Side-chain choices in a minibinder against a putative pterin-4-alpha-carbinolamine dehydratase

A methionine lies amid the hydrophobic helix face of this site, with a strand running alongside. The target is a putative pterin-4-alpha-carbinolamine dehydratase, and its partner is a 66-residue minibinder. None of these binders was made or tested, so all structures and binding effects are predictions.

Target sequence: MPDQAIEKMSEEQIASGLEKRPQWSEIGGQIQRTYQFEDFVASMEFVRKVAEYAERVQHHPDILIRYNKVTLTVSTHDAGGITAKDFDLAEEADRLAG

Starting binder sequence: SVNIDFDLYSYDELAGMIEETERGLAERGHNIKVDVSLFNEEDLKVFLQIFLNFLEDIRREQRERD

Structure prediction before any mutation:
Amino acid sequence: MPDQAIEKMSEEQIASGLEKRPQWSEIGGQIQRTYQFEDFVASMEFVRKVAEYAERVQHHPDILIRYNKVTLTVSTHDAGGITAKDFDLAEEADRLAG
Amino acid sequence: SVNIDFDLYSYDELAGMIEETERGLAERGHNIKVDVSLFNEEDLKVFLQIFLNFLEDIRREQRERD
Repeated sequence: MPDQAIEKMSEEQIASGLEKRPQWSEIGGQIQRTYQFEDFVASMEFVRKVAEYAERVQHHPDILIRYNKVTLTVSTHDAGGITAKDFDLAEEADRLAG
Repeated sequence: SVNIDFDLYSYDELAGMIEETERGLAERGHNIKVDVSLFNEEDLKVFLQIFLNFLEDIRREQRERD
């Protein structure tokens, strides 16, 4: 039986997760969303909060800052794909963005 | 809280500090990249203050657990 703690999700499971989170997409074996904020300061506050979550749960997205736009890209390297941890991060990031 | 007077540095020096900060973040597992070509000098200072404080907090909390 596969280990549920870090198990790679099937394509059906990924599709189900993305249906619930339509602003996220699958790209290159990762999930990704670009956020746009009112100004640079707002984007920096969002990034700070995401980084604090990532440090607390020890699961880190790639974060690209382009002034008032922030792109988060995440997968689970140790599992070789997308896992529930990636969707947990997506949900928290959406909550932190407002 | 990091106490650096960023007003003492040129834009190019601040941009170099950004690169060092990105490397420090990466050593802690944070892959945070910024396109500094879109930033003015004050934007660089905002980034630096936030993430140098963040790195200091992580290091302090780790020392307290050790």

In the starting model, binder residues 31 to 35 pair through backbone hydrogen bonds with the target strand at Ile63 and Ile65. The binder's second helix lies along the target helix from Phe40, past the central Met44, to Glu55. Each design below makes one binder mutation in the running best, initially the starting sequence.

Design 1. Does H30F, in the loop before the binder's strand, undermine what the running best does well? Result: Yes, predicted binding weakens. His30 rests against target Ala51, Ala54, Glu55 and His60, and hydrogen-bonds to Glu55. Phenylalanine touches the same residues but cannot form that bond, and binder Ile32 loses contact with target Val47. The polar ring probably matters here, and His30 stays.

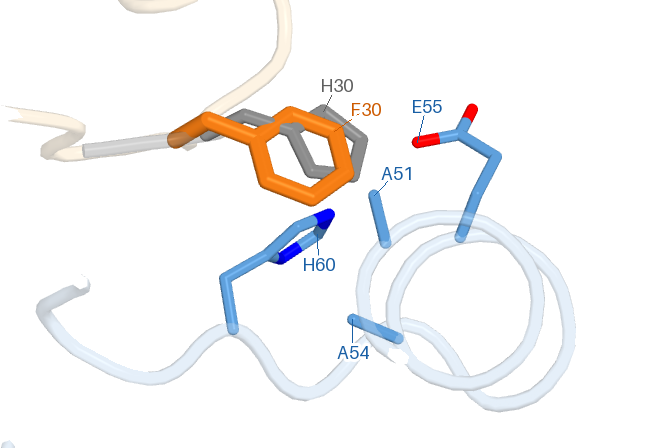
H30F, with the old side chain in gray, the new one in orange, and target Ala51, Ala54, Glu55 and His60 in blue. Throughout, dashed lines are the polar contacts of just the one model drawn; some don't hold up in repeat predictions, and the text doesn't count them.

Design 2. Is predicted binding increased, decreased or unchanged by R28H, in the binder's first helix? Result: Essentially unchanged. Arg28 forms a salt bridge with target Glu55, whereas histidine only grazes Glu55 and His60. The charge pair seems to add little, perhaps because water competes for both partners. The running best keeps Arg28.

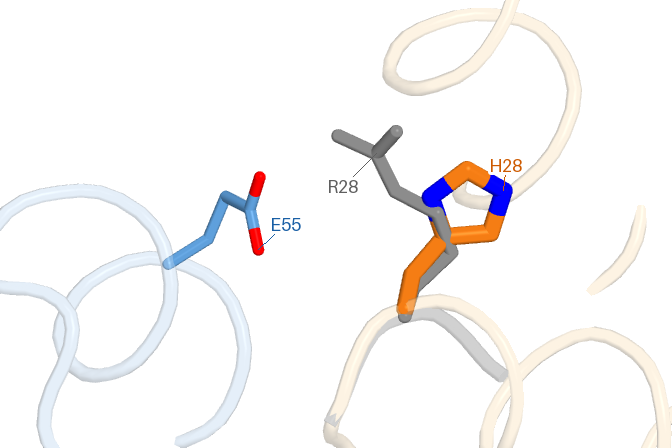
R28H beside target Glu55.

Design 3. Will F51V, in the second helix, let the binder engage the target more strongly? Result: No, less strongly, by prediction. Phe51 covers target Met44 and Val47, but the short valine hardly reaches Met44. Other contacts shift both ways: binder Phe47 gains target Phe40, for example, while binder Leu38 loses target Tyr67. Lost hydrophobic reach is a plausible cause, and valine is set aside.

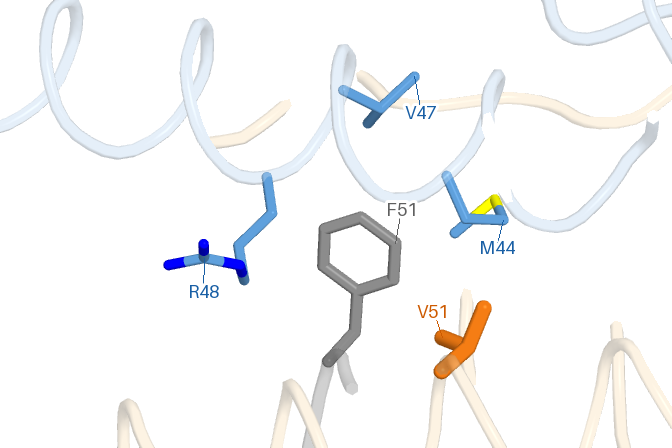
F51V with target Met44, Val47 and Arg48.

Design 4. Does F51M, at the same position, undermine the running best's hold on the target? Result: No, it is predicted to strengthen it. Methionine keeps the contact with target Met44, though not Val47. New hydrogen bonds join binder Asp43 to target Tyr67 and binder Gln62 to target Glu55, while binder His30 loses some packing. A long, flexible side chain may supply the reach valine lacks and settle more easily than a rigid ring. F51M is carried forward.

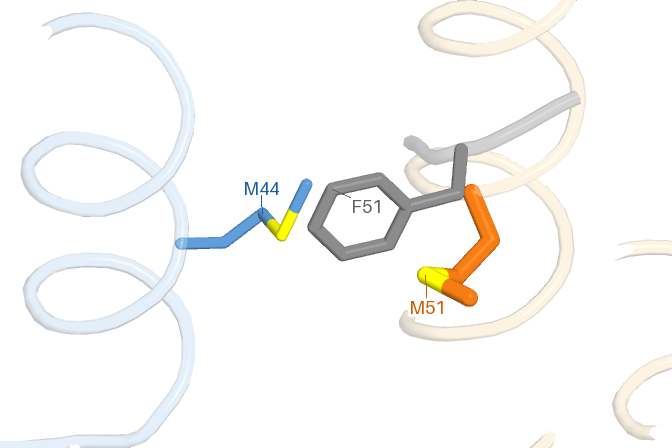
F51M near target Met44, with the old binder laid onto the new pose.

Design 5. How would you classify predicted binding after I50V, in the second helix: increased, decreased or unchanged? Result: Greatly decreased. Both isoleucine and valine touch target Met44, and the only contact lost is between binder Gln62 and target Glu55. Valine, one carbon smaller, may fill the space less snugly, but the contacts do not explain so large a drop. Ile50 stays.

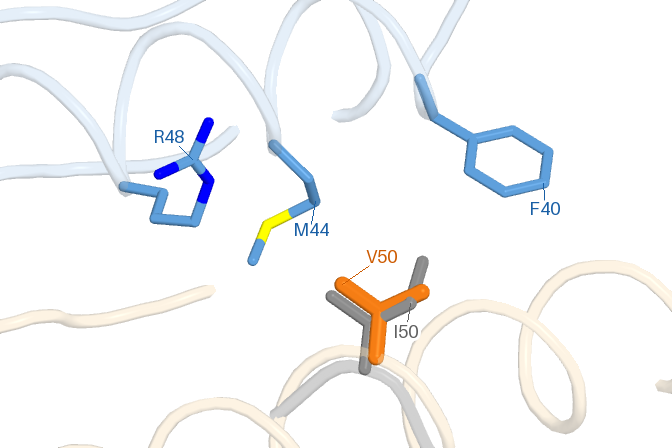
I50V with target Phe40, Met44 and Arg48.

Design 6. Will I58V, farther along that helix, make the binder hold the target more strongly? Result: Yes, more strongly in the prediction. Neither side chain has a steady target contact in this comparison, and binder Arg65 loses both its packing against target Glu55 and its hydrogen bond to that residue's backbone. The contacts leave the gain unexplained. I58V joins F51M in the running best.

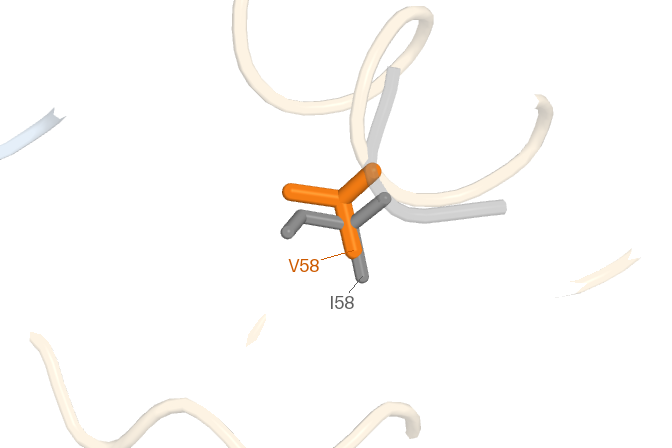
I58V, with no target residue near enough to be drawn.

Design 7. Does N31G, just before the binder's strand, undermine what the running best achieves? Result: Yes, predicted binding falls sharply. Asn31 hydrogen-bonds to target Asp62 and pairs its backbone with target Ile63. With glycine, the binder cannot be placed reliably, so there are no new contacts to read. Glycine's extra backbone freedom may unsettle the start of the strand pairing. Asn31 is retained.

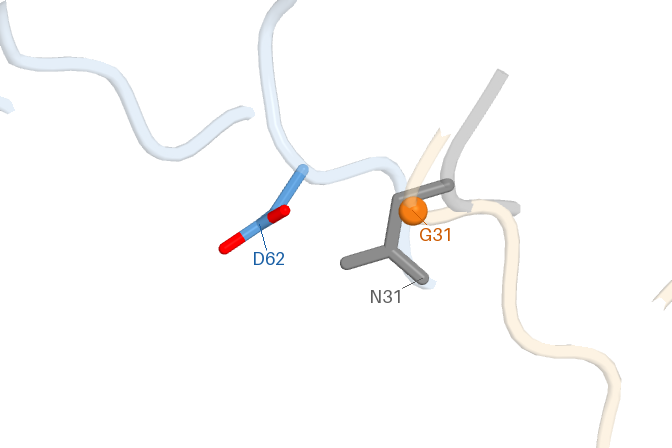
N31G beside target Asp62.

Design 8. Does V46F, in the second helix, leave predicted binding increased, decreased or unchanged? Result: Decreased, by a wide margin. Val46 touches target Phe40, and phenylalanine reaches Val41 as well. However, binder Asp43 loses its packing against target Phe40 and Tyr67, and binder Met51 leaves target Met44. The bulky ring probably wedges its neighbours away from the surface. Val46 stays.

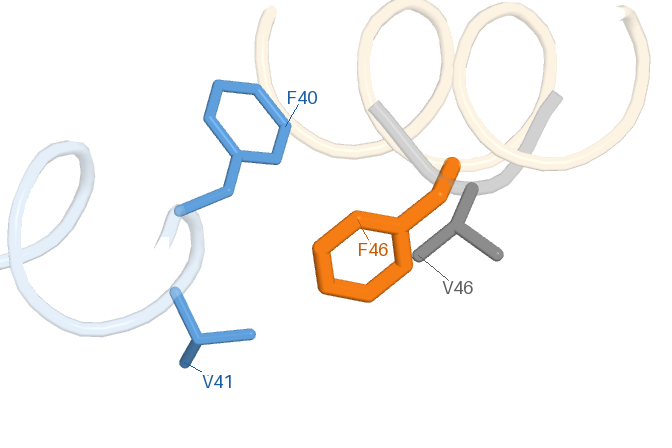
V46F with target Phe40 and Val41.

Design 9. Will L38Q, in the loop after the strand, let the binder engage more strongly? Result: No, it is expected to engage far less strongly. Leu38 lies against target Arg66, while glutamine merely brushes Arg66 and Tyr67. Arginine has a hydrocarbon stem beneath its charged tip, which may explain why leucine suits it better than a polar amide does. Leu38 is kept.

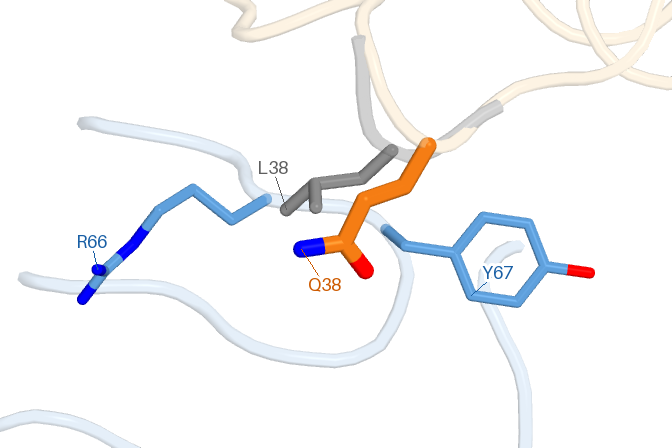
L38Q with target Arg66 and Tyr67.

Design 10. Does D57E, in the second helix, undermine the running best? Result: No, predicted binding keeps pace. Asp57 scarcely reaches target Arg48, and glutamate, one methylene longer, forms a salt bridge with it. The cost of shedding water and ordering flexible side chains may cancel the attraction. The mutation is not carried forward.

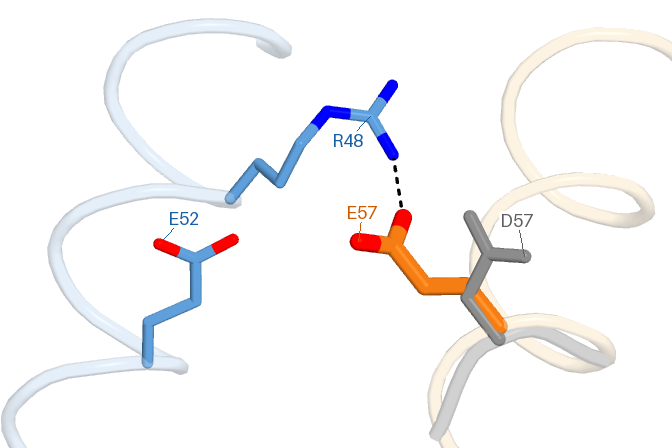
D57E with target Arg48 and Glu52.

Design 11. Is computed binding increased, decreased or unchanged by D35S, just after the binder's strand? Result: Sharply decreased. Asp35 makes a backbone hydrogen bond with target Ile65, and the serine design yields no trustworthy pose. Serine has the same backbone groups, so that bond alone cannot explain the result. Aspartate might help shape the following loop, and it stays.

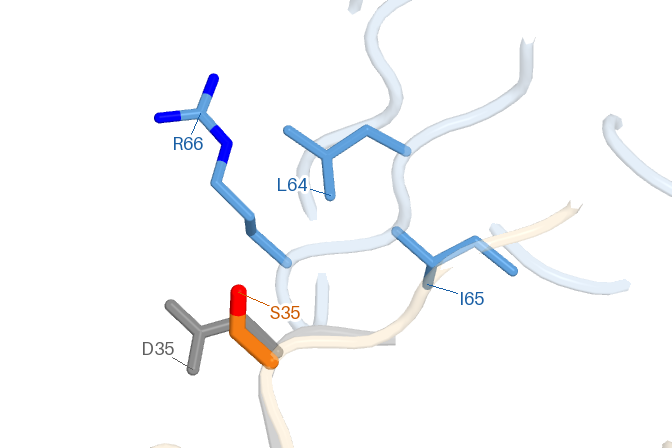
D35S with target Leu64, Ile65 and Arg66.

Design 12. Will F39L, in the loop before the second helix, give a stronger hold on the target? Result: Yes, a stronger hold is predicted. Leucine touches target Phe40 and Tyr67, just as phenylalanine does. Binder His30, Asn31 and Val34 gain packing against target Glu55, Asp62 and Phe40, respectively, while binder Ile32 loses target Ile65 and binder Asp43 loses target Tyr67. The smaller hydrophobic side chain may let the binder seat itself better overall. F39L enters the running best.

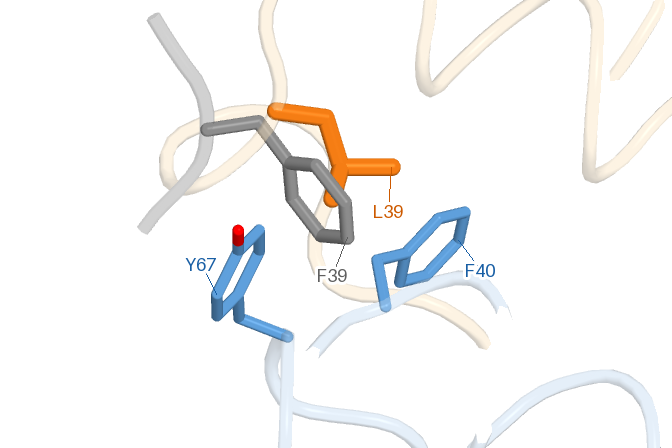
F39L with target Phe40 and Tyr67.

Design 13. Does V46I, in the second helix, undermine what the running best now does well? Result: No, it keeps pace in the prediction. Val46 now touches target Phe40, Val41 and Met44, while isoleucine touches only Phe40. Taken with V46F, this suggests room for an extra carbon but not for an aromatic ring. Val46 remains.

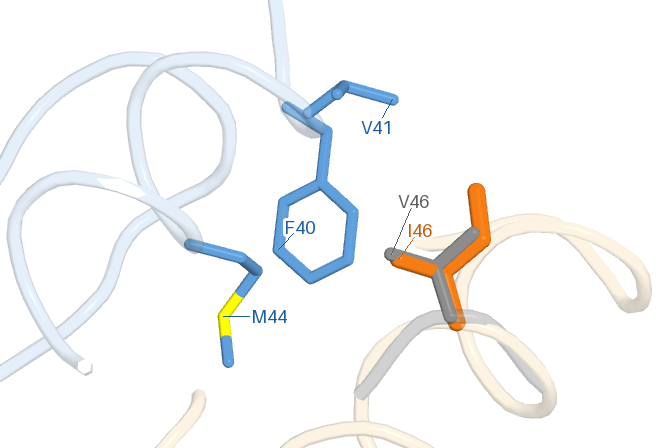
V46I with target Phe40, Val41 and Met44.

Design 14. Would you call predicted binding increased, decreased or unchanged after I32G, in the binder's strand? Result: Greatly decreased. Ile32 nestles against target Ile63, which glycine hardly touches, and binder Met51 also loses target Val47. Removing the side chain probably leaves a hydrophobic gap and makes the strand less stable. Ile32 stays.

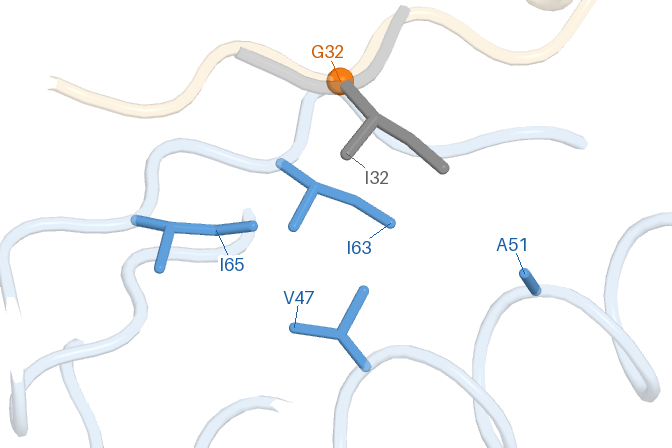
I32G with target Val47, Ala51, Ile63 and Ile65.

Design 15. Will D43V, early in the second helix, let the binder engage more strongly? Result: No, far less strongly, as modelled. Asp43 leans on target Phe40, whereas valine meets Tyr67 instead. Binder Val34 and Leu39 also lose Phe40, and binder His30 loses packing against target Glu55, although binder Ile32 gains target Ile65. The more hydrophobic residue seems to disturb the cluster around Phe40. Asp43 is kept.

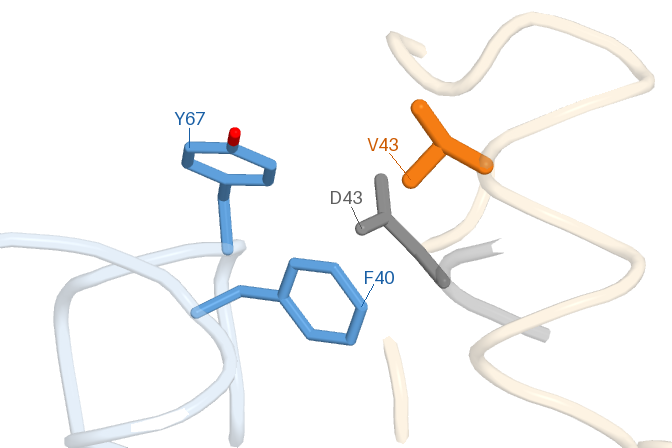
D43V with target Phe40 and Tyr67.

Design 16. Does N31V, at the entrance to the strand, undermine the running best? Result: No, predicted binding stays about level. Valine gives up asparagine's hydrogen bond to target Asp62 but still rests against it and keeps the backbone pairing with target Ile63. Set beside N31G, this suggests that a restrained backbone matters more here than the polar side-chain bond. Asn31 remains.

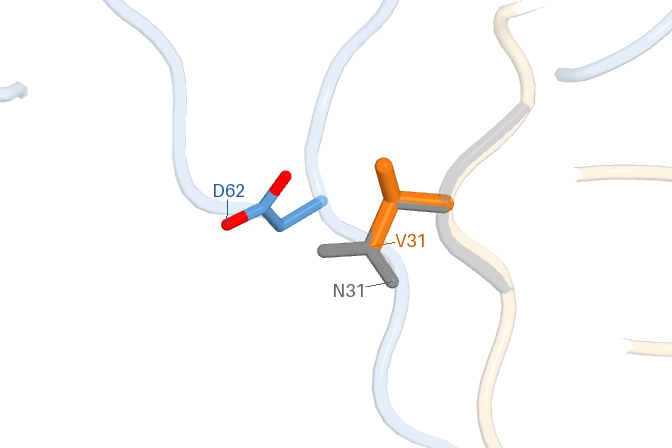
N31V beside target Asp62.

Design 17. Is modelled binding increased, decreased or unchanged by I32W, in the strand? Result: Steeply decreased. Tryptophan extends beyond target Ile63 to Val47 and Ala51, but binder Val34 loses target Phe40, and binder Val46 loses target Val41 and Met44. Binder Glu61 also comes close to the like-charged target Glu55. If glycine is too small here, tryptophan appears too large, shifting the rest of the interface. Ile32 is retained.

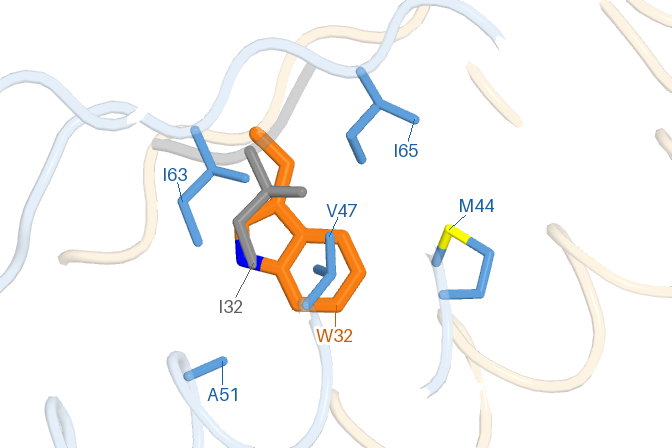
I32W with target Met44, Val47, Ala51, Ile63 and Ile65.

Design 18. Will V34F, also in the strand, let the binder grip the target more strongly? Result: No, a much weaker grip is predicted. Val34 touches target Phe40 and Ile65, while phenylalanine keeps only Ile65. Binder Met51 shifts from target Val47 to Arg48, and binder Ile32 picks up Val47. The ring probably cannot fit the space that valine occupies. Val34 stays.

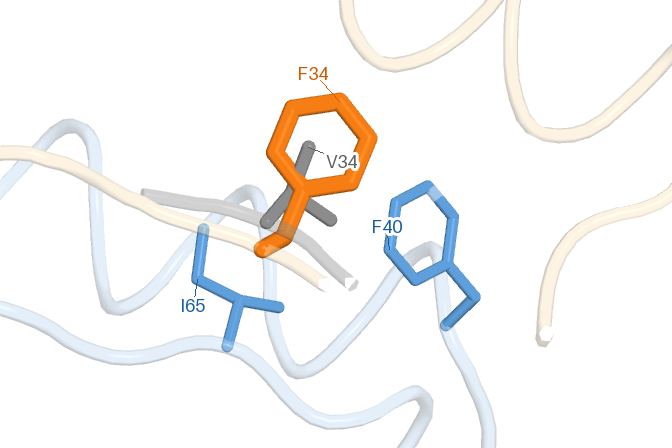
V34F with target Phe40 and Ile65.

The best of the series is Design 12, which combines F39L, F51M and I58V. It is predicted to bind far better than the starting sequence, and its interface is modelled with confidence.

Final binder sequence: SVNIDFDLYSYDELAGMIEETERGLAERGHNIKVDVSLLNEEDLKVFLQIMLNFLEDVRREQRERD

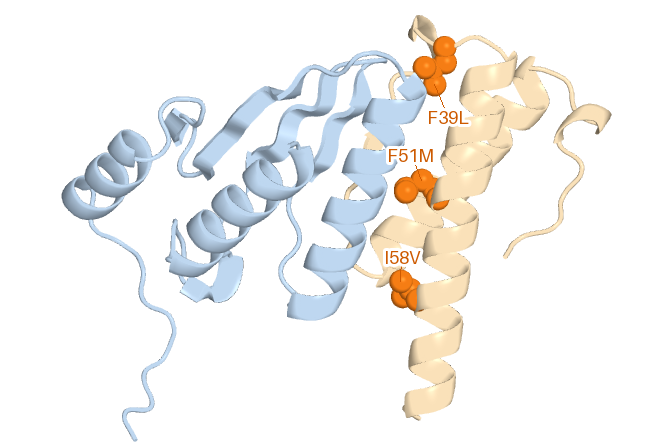
The whole final complex, with the target in pale blue, the binder in pale orange and the side chains that differ from the start as orange spheres.

What, then, does this target want from a binder? Along the target strand at Ile63 and Ile65, the predictions favor backbone pairing supported by branched, moderately sized side chains, binder Ile32 and Val34. At the ends of that stretch they accept asparagine or valine at binder position 31 and prefer aspartate to serine at 35. In the flanking loops they favor binder His30, hydrogen-bonded to target Glu55, and binder Leu38 against target Arg66.

On the target helix, the predictions favor surrounding Phe40 with binder Leu39, Asp43 and valine or isoleucine at 46, and covering Met44 with binder Ile50 and Met51. They also prefer valine at binder position 58, for unclear reasons. They disfavor glycine at binder positions 31 and 32, large rings at 32, 34 and 46, and valine at 43, 50 and 51. Salt bridges from binder positions 28 and 57 make little predicted difference, so a close fit and a steady strand appear to count for more than added charge pairs.